Designing a minibinder against a Methylobacterium PIN domain protein

How does a small protein cover a greasy patch that has charges all around it? The site on this PIN domain-containing protein from Methylobacterium is built from helices that expose alanine, leucine, methionine and tyrosine, bordered by acidic side chains, arginines and open loop backbone. A binder has to bury the nonpolar surface while leaving the polar groups with either water or a new partner.

The target sequence is: MIGIDTNVLLRYALDDDTGQSPRAETLLESQDRSAEPAFVNLVVLIEFVWTLTRQDGFRKADVIAMLDALLASRVIMLADRSAVAAAVEAWRTGKAGFQDYLIGCLNQERGLRTTFTFDAVAAKHPSFSPMPA

The starting design, a helical minibinder of 94 residues, is: HKEEVKELLKEALEKLKKLSGYTSKNILRVFFKLIMALAKLEDENVTEEDYKDIIRLAEKALKKIKEAKKKGEIDSKIAEEVIELIRKILKRLQ

This is the structural model for those sequences.
Amino acid sequence: MIGIDTNVLLRYALDDDTGQSPRAETLLESQDRSAEPAFVNLVVLIEFVWTLTRQDGFRKADVIAMLDALLASRVIMLADRSAVAAAVEAWRTGKAGFQDYLIGCLNQERGLRTTFTFDAVAAKHPSFSPMPA
Amino acid sequence: HKEEVKELLKEALEKLKKLSGYTSKNILRVFFKLIMALAKLEDENVTEEDYKDIIRLAEKALKKIKEAKKKGEIDSKIAEEVIELIRKILKRLQ
Repeated sequence: MIGIDTNVLLRYALDDDTGQSPRAETLLESQDRSAEPAFVNLVVLIEFVWTLTRQDGFRKADVIAMLDALLASRVIMLADRSAVAAAVEAWRTGKAGFQDYLIGCLNQERGLRTTFTFDAVAAKHPSFSPMPA
Repeated sequence: HKEEVKELLKEALEKLKKLSGYTSKNILRVFFKLIMALAKLEDENVTEEDYKDIIRLAEKALKKIKEAKKKGEIDSKIAEEVIELIRKILKRLQ
């Protein structure tokens, strides 16, 4: 099983570079045929979301649709898939950042009672608690 | 035409979301192409070059969904519905 970095995932998803995007496609095609997915860790996933929401100008709904597609794919394995899926669902309606919901959902899956935050928007999600006075 | 194409893209994406189990590489490519096409139409000022890009994205998606159907990677009824929606998109933009 191989891993891919953020730039490989971006070239594949966006198909935006005449040199690199076909190479990313060829790599992922070889993994699909082998039934062995390419691994995307949480660092890559967070950077992917950040890049799409900030640098490339995608709307939140577009980025969520791409995350849904990645979660459904057999050619990509996401680290902590269950927590990622839960974070995407929270982000769909929530006003905090994706990374906030991911922090809360990861900690909740570890069995932590709560995650404390200074962020009043994130604190509306049940995985968080506001800081004590 | 802009709003009609947007609704056709959204409908195609919703049909693809109904697939059970994990999806193939070809279907992942269809998702990304349709999402990118929709994102280009969500800008208030859609340029003539953007419409050319949307046509290209839709054509690539059509090729990949037909390939997925031929290989048995997708339910044939869902594939036919998505193919028809993409064909309508291309017809409206030409």

Every structure and effect described here is predicted, and none rests on a binding measurement. The binder meets the target mainly through its second helix and the loop before it. Each design is made from the running best, initially the starting design, and compared with it.

Design 1. In the binder's second helix, Leu38 has no steady contact, while Glu42 forms a salt bridge with target Arg59 and lies near the like charge of target Asp62. What do L38Y and E42N do together?

Result: The modelled interaction gets stronger, and both mutations enter the running best. Asn42 keeps a backbone hydrogen bond with target Arg59 and adds hydrogen bonds to Asp62 and the Gly57 backbone, while the binder's Tyr38 only grazes Asp62. Trading repulsion for hydrogen bonds plausibly helps, though neither mutation is tested alone.

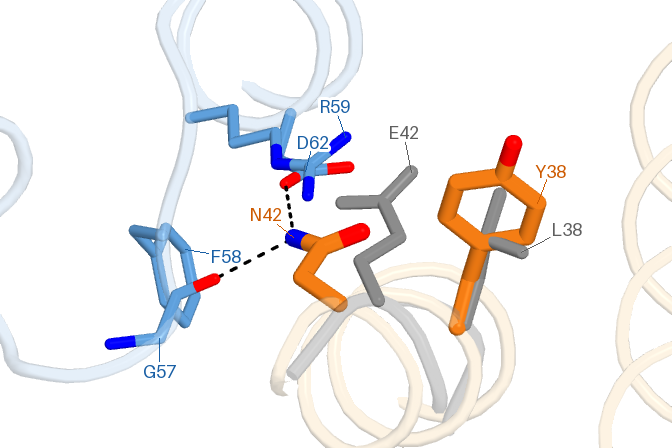
E42N and L38Y near target Gly57, Phe58, Arg59 and Asp62, with old side chains gray, new ones orange and target residues blue. Throughout, dashed lines are the polar contacts of just the one model drawn; the description keeps to bonds found in a majority of the models.

Design 2. The binder's loop residue Tyr22 rests against target Ala72, Ser73, Arg74 and Arg81, and its helical Ala39 meets target Phe58. How does Y22Q with A39Y fare?

Result: The modelled interaction becomes much weaker. Gln22 retains only target Arg74, while Tyr39 touches target Gly57 and Phe58 and hydrogen bonds to the Asp56 backbone. Losing a broad ring in the loop may be costly, or the new bulk may disturb binder Asn42, which loses its backbone bond to target Arg59.

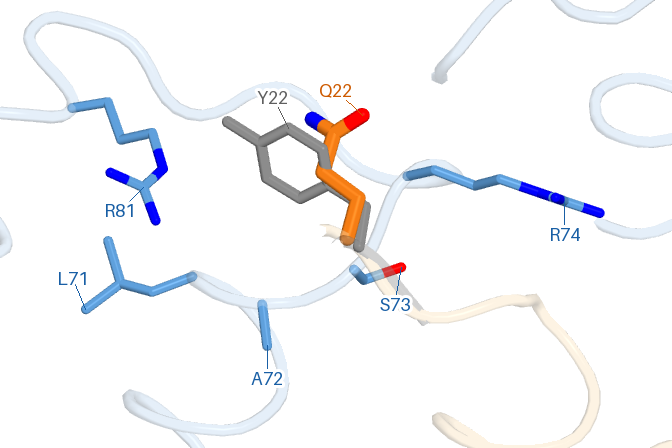
Y22Q beside target Leu71, Ala72, Ser73, Arg74 and Arg81.

Design 3. Phe31, in the binder's second helix, lies against target Ala69. What follows from F31Q?

Result: This gives a stronger modelled interaction, and F31Q is carried forward. Gln31 still touches target Ala69, so the contacts offer little explanation. One small alanine may leave this position partly in water, which would suit a long side chain with a polar tip.

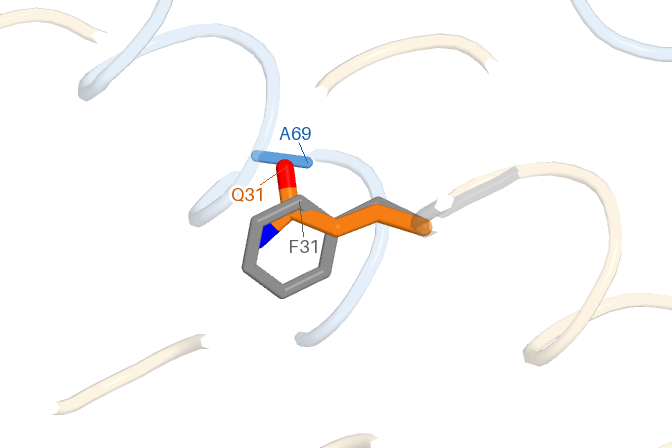
F31Q beside target Ala69.

Design 4. Binder Ser24, in the loop, brushes target Arg74 and Val75, and binder Leu28, in the second helix, sits among target Tyr12, Ala69 and Ser73. What happens with S24E and L28Y?

Result: The modelled interaction gets far weaker. Glu24 finds no steady partner, and Tyr28 leaves target Ser73 for Val75 and Ile76, while binder Tyr22 loses target Ala72 and Ser73. The larger ring may push the loop aside, although the added negative charge could also contribute.

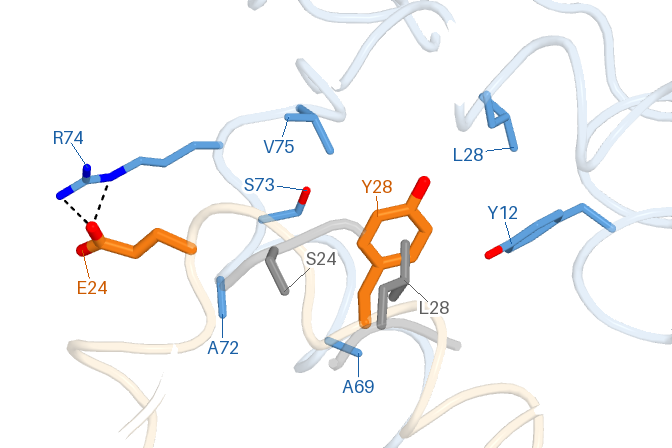
L28Y and S24E with target residues including Tyr12, Ala69, Ser73, Arg74 and Val75.

Design 5. Binder Gln31 touches target Ala69. What is the effect of a nonpolar side chain there, Q31L?

Result: The modelled interaction weakens. Leu31 meets the same alanine, and binder Arg29 loses its salt bridge to target Asp15 as binder Arg56 gains one. With both leucine and phenylalanine behind glutamine, extra hydrophobicity appears to bring no advantage here.

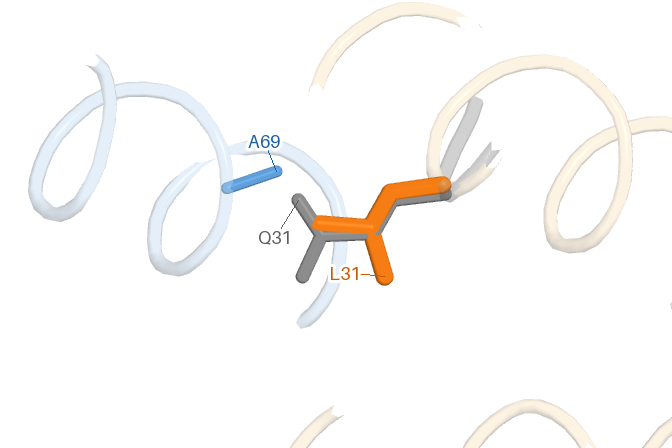
Q31L beside target Ala69.

Design 6. Midway along the binder's second helix, Ile35 contacts target Asp62, Ala65 and Met66. What does removing one carbon through I35V do?

Result: The modelled interaction is about the same, and the running best keeps isoleucine. Val35 holds those partners and also touches target Phe58, suggesting that either branched side chain fits.

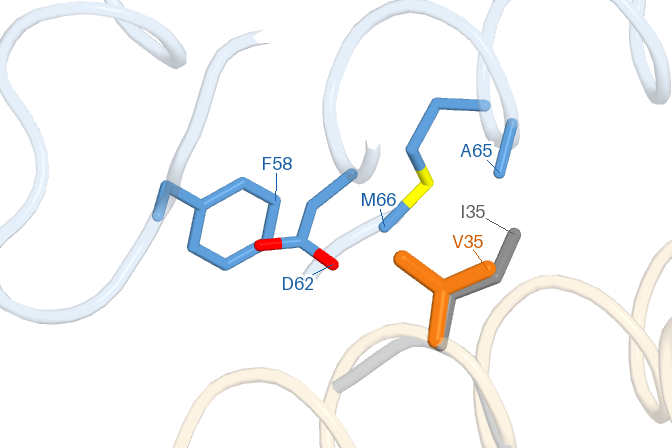
I35V among target Phe58, Asp62, Ala65 and Met66.

Design 7. Binder Phe32, in the same helix, spans target Tyr12, Ala13, Met66 and Leu70. How does F32V compare?

Result: A weaker modelled interaction follows. Val32 reaches only target Ala13 and Met66. The ring probably fills a nonpolar space between two target helices that valine is too short to cover.

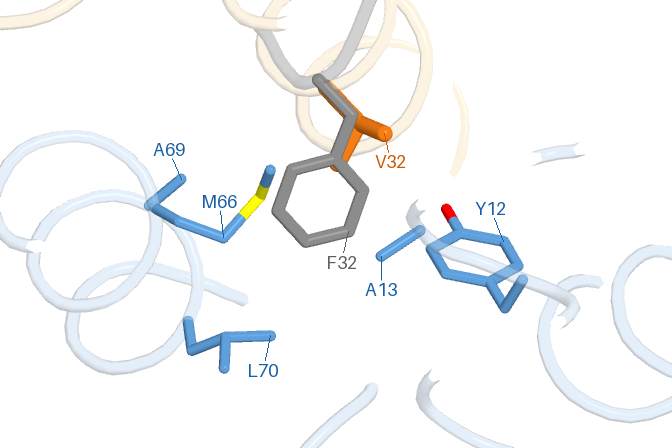
F32V among target Tyr12, Ala13, Met66, Ala69 and Leu70.

Design 8. The binder's loop residue Thr23 makes backbone hydrogen bonds with target Ala72 and Arg74, and its Asn42 bonds to target Gly57, Arg59 and Asp62. What comes of T23Y with N42D?

Result: The pair makes the modelled interaction much weaker. Tyr23 loses the backbone pairing and just skims target Arg74, while Asp42 exchanges its hydrogen bonds for a salt bridge to target Arg59. Both ends of the interface lose hydrogen bonds, and either loss could be responsible.

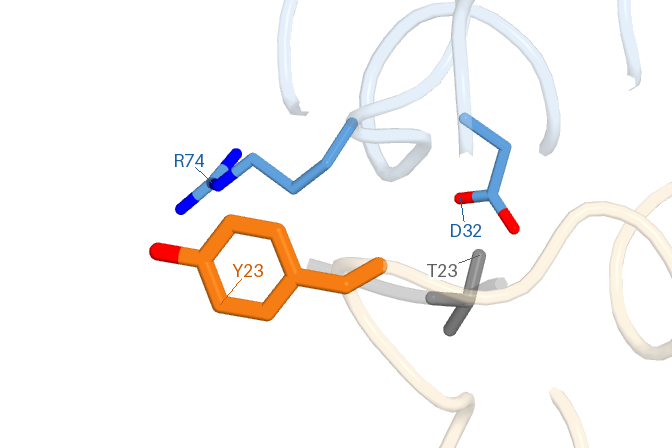
T23Y near target Asp32 and Arg74, with the old binder laid onto the new pose.

Design 9. Binder Gly21, in the loop, lightly touches target Ala72, while binder Asn42 bonds to target Gly57, Arg59 and Asp62. What do G21P and N42E do?

Result: The modelled interaction gets weaker. Pro21 remains a marginal contact. Glu42 keeps the backbone bond to target Arg59 but loses the other bonds and puts its charge near Asp62. A carboxylate cannot donate hydrogen bonds as an amide does, which is a likely cause, although proline may also strain the loop.

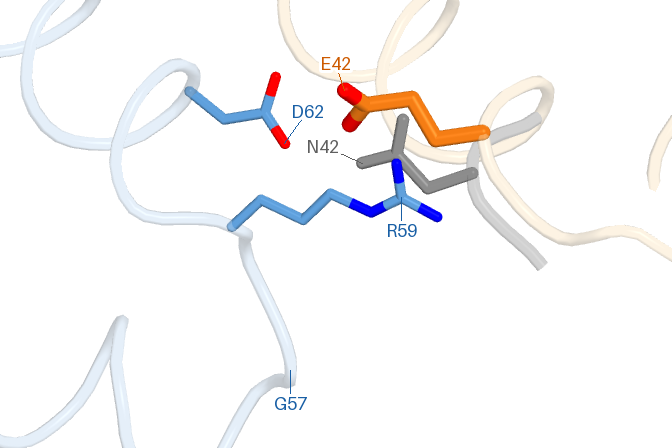
N42E near target Gly57, Arg59 and Asp62.

Design 10. Binder Gln31 lies against target Ala69. How does a short, branched replacement, Q31V, behave?

Result: It weakens the modelled interaction. Val31 hardly reaches the alanine, and binder Tyr22 loses target Ser73, Arg74 and Arg81. Shorter reach and valine's poorer fit to helical backbone may both matter.

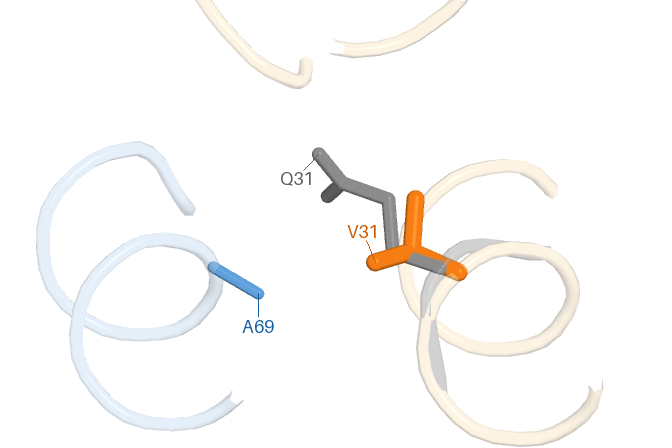
Q31V beside target Ala69.

Design 11. Binder Ile35 sits against target Asp62, Ala65 and Met66. What happens when I35Y puts a ring there?

Result: The modelled interaction is far weaker, and the binder shifts on the target. Tyr35 now lies along target Ala65, Asp68, Ala69 and Ala72. A space that accepts isoleucine or valine seems too tight for tyrosine.

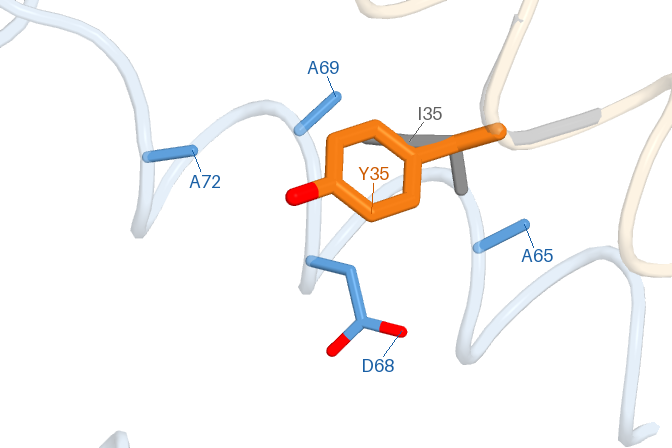
I35Y near target Ala65, Asp68, Ala69 and Ala72, with the old binder laid onto the new pose.

Design 12. Binder Leu28 meets target Tyr12, Ala69 and Ser73, and binder Phe32 meets target Tyr12, Ala13, Met66 and Leu70. What is the effect of L28I with F32L?

Result: Together they leave a much weaker modelled interaction. Ile28 loses target Tyr12, and Leu32 keeps nothing else. Both replacements are hydrophobic, so shape probably matters here, though the cost cannot be divided between them.

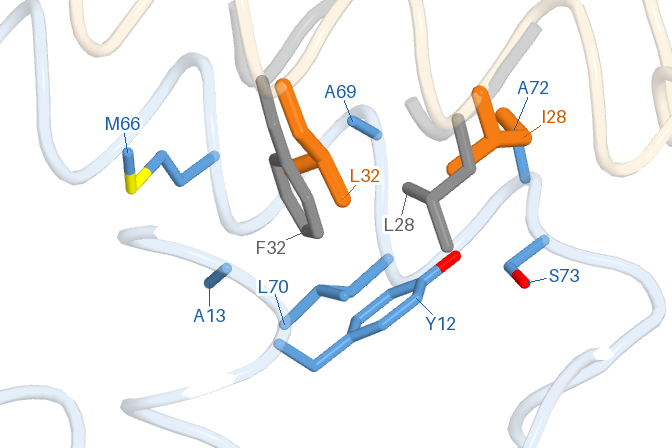
L28I and F32L among target Tyr12, Ala13, Met66, Ala69, Leu70, Ala72 and Ser73.

Design 13. With binder Leu28 against target Tyr12, Ala69 and Ser73, what does L28F do alone?

Result: The modelled interaction becomes weaker, even though Phe28 keeps those partners and adds target Leu70, Val75 and Ile76. Binder Tyr22 loses target Ser73, hinting that the ring crowds its neighbours. Touching more of the target need not mean fitting it better.

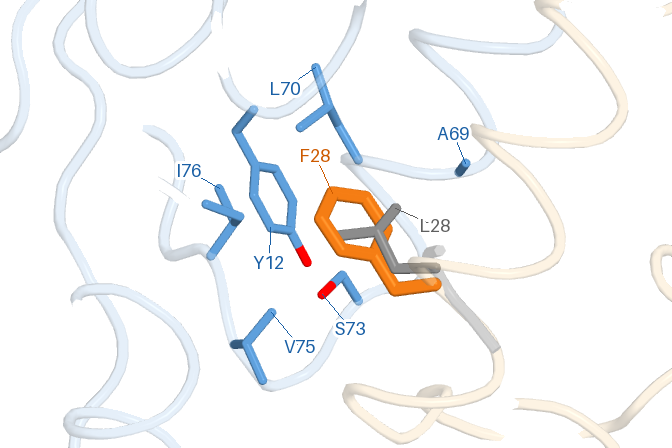
L28F among target Tyr12, Ala69, Leu70, Ser73, Val75 and Ile76.

Design 14. Binder Gln31 contacts target Ala69. What follows from a small polar replacement, Q31S?

Result: The modelled interaction weakens. Ser31 scarcely meets the alanine, and binder Arg29 loses its bonds to target Asp15 and the Tyr12 backbone. Polarity alone seems insufficient, and glutamine may lead the residues tried by combining reach, a polar tip and a liking for helices.

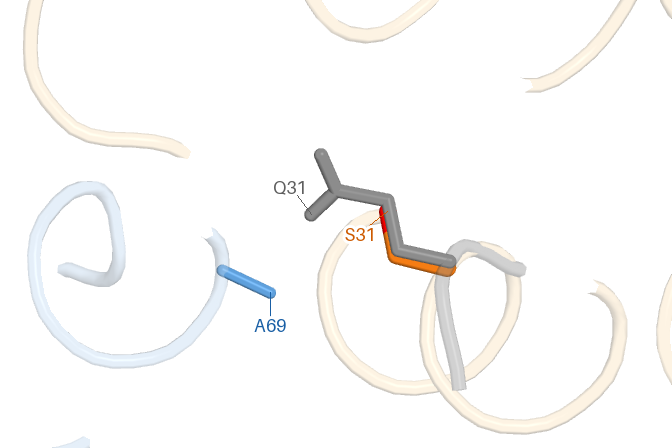
Q31S beside target Ala69.

Design 15. At the start of the binder's second helix, Lys25 lies against target Glu29, Asp32 and Val75. What does K25G do?

Result: The modelled interaction gets stronger, and K25G joins the running best. Gly25 makes a backbone hydrogen bond to target Asp32, binder Leu28 gains target Leu70, and binder Lys64 gains a salt bridge with target Glu29. Lys25 has no salt bridge to give up despite its acidic neighbours, and removing it may let the helix settle closer.

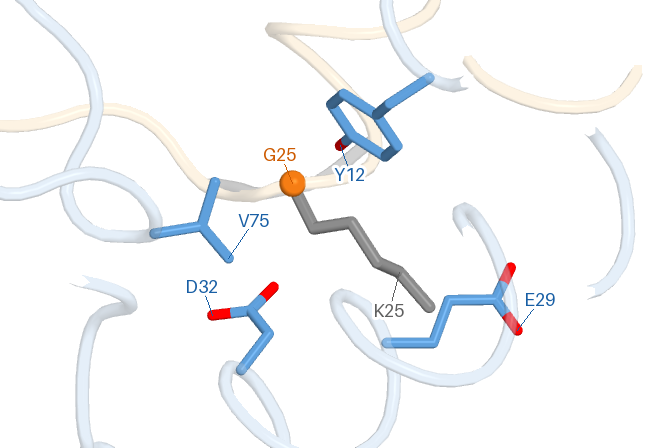
K25G near target Tyr12, Glu29, Asp32 and Val75.

Design 16. Binder Arg29, in the second helix, hydrogen bonds to the backbone of target Tyr12 and forms salt bridges with Asp15 and Glu25. How does R29H fare?

Result: The modelled interaction is essentially unchanged, and arginine stays. His29 only rests against target Glu25. Exposed salt bridges may be worth little because water competes for them, or new contacts elsewhere, such as binder Met36 with target Met66, may compensate.

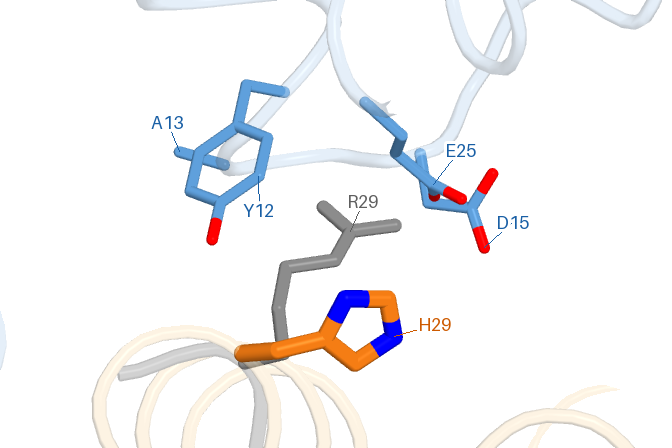
R29H near target Tyr12, Ala13, Asp15 and Glu25.

Design 17. In the second helix, binder Met36 touches target Leu14 and Phe58, and binder Asn42 bonds to target Gly57, Arg59 and Asp62. What happens with M36V and N42Q?

Result: The modelled interaction holds about level, and neither mutation is kept. Val36 retains only target Leu14, while Gln42 preserves the hydrogen bonds to target Gly57 and Asp62. This is consistent with either amide serving, though the two mutations could offset each other.

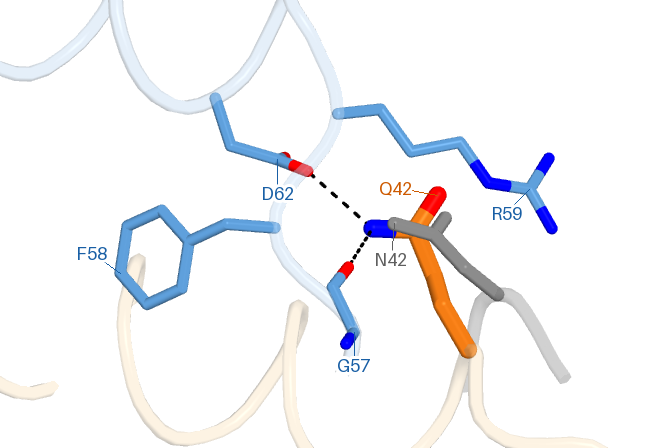
N42Q near target Gly57, Phe58, Arg59 and Asp62.

Design 18. Binder Thr23 pairs its backbone with target Ala72 and Arg74 and makes a further hydrogen bond to the Ala72 backbone. What does T23N do?

Result: There is no clear change in the modelled interaction, so threonine remains. Asn23 loses the extra bond but keeps the backbone pairing, unlike tyrosine in design 8. That pairing is probably the important feature.

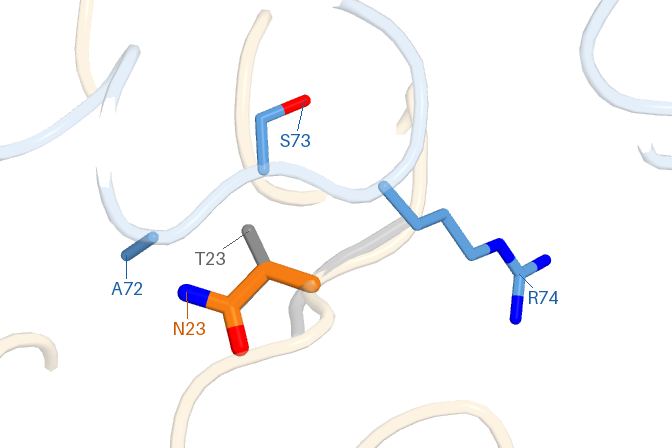
T23N beside target Ala72, Ser73 and Arg74.

The best design overall is design 15, which carries K25G, F31Q, L38Y and E42N and has a much stronger modelled interaction than the start.

Its sequence is: HKEEVKELLKEALEKLKKLSGYTSGNILRVQFKLIMAYAKLNDENVTEEDYKDIIRLAEKALKKIKEAKKKGEIDSKIAEEVIELIRKILKRLQ

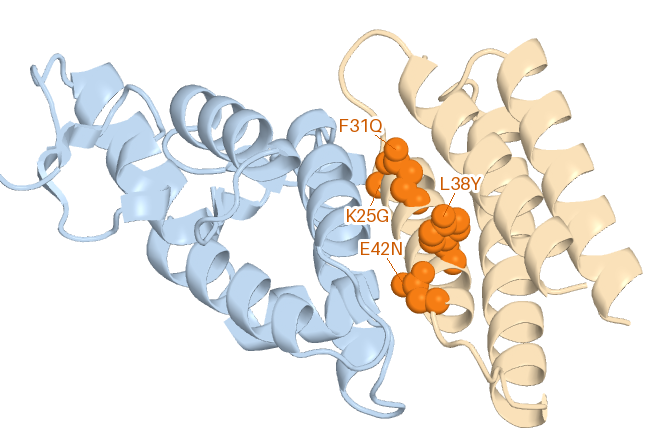
The whole final complex, with the target pale blue, the binder pale orange and side chains that differ from the start as orange spheres.

At the centre of this site, the predictions favor closely fitted nonpolar side chains on the binder: leucine at 28, phenylalanine at 32 across target Tyr12, Ala13, Met66 and Leu70, and isoleucine or valine at 35. Beside them they favor glutamine at 31 and glycine at 25, whose backbone bonds to target Asp32. Evidence mostly from paired mutations supports tyrosine at 22, a residue at 23 that preserves the backbone pairing, and a neutral amide at 42. Basic binder residues face target Asp15, Glu25 and Glu29, although binder position 29 tolerates histidine. The predictions argue against rings at binder positions 28 and 35, a smaller residue at 32, a nonpolar or short one at 31 and, less certainly, an acid at 42.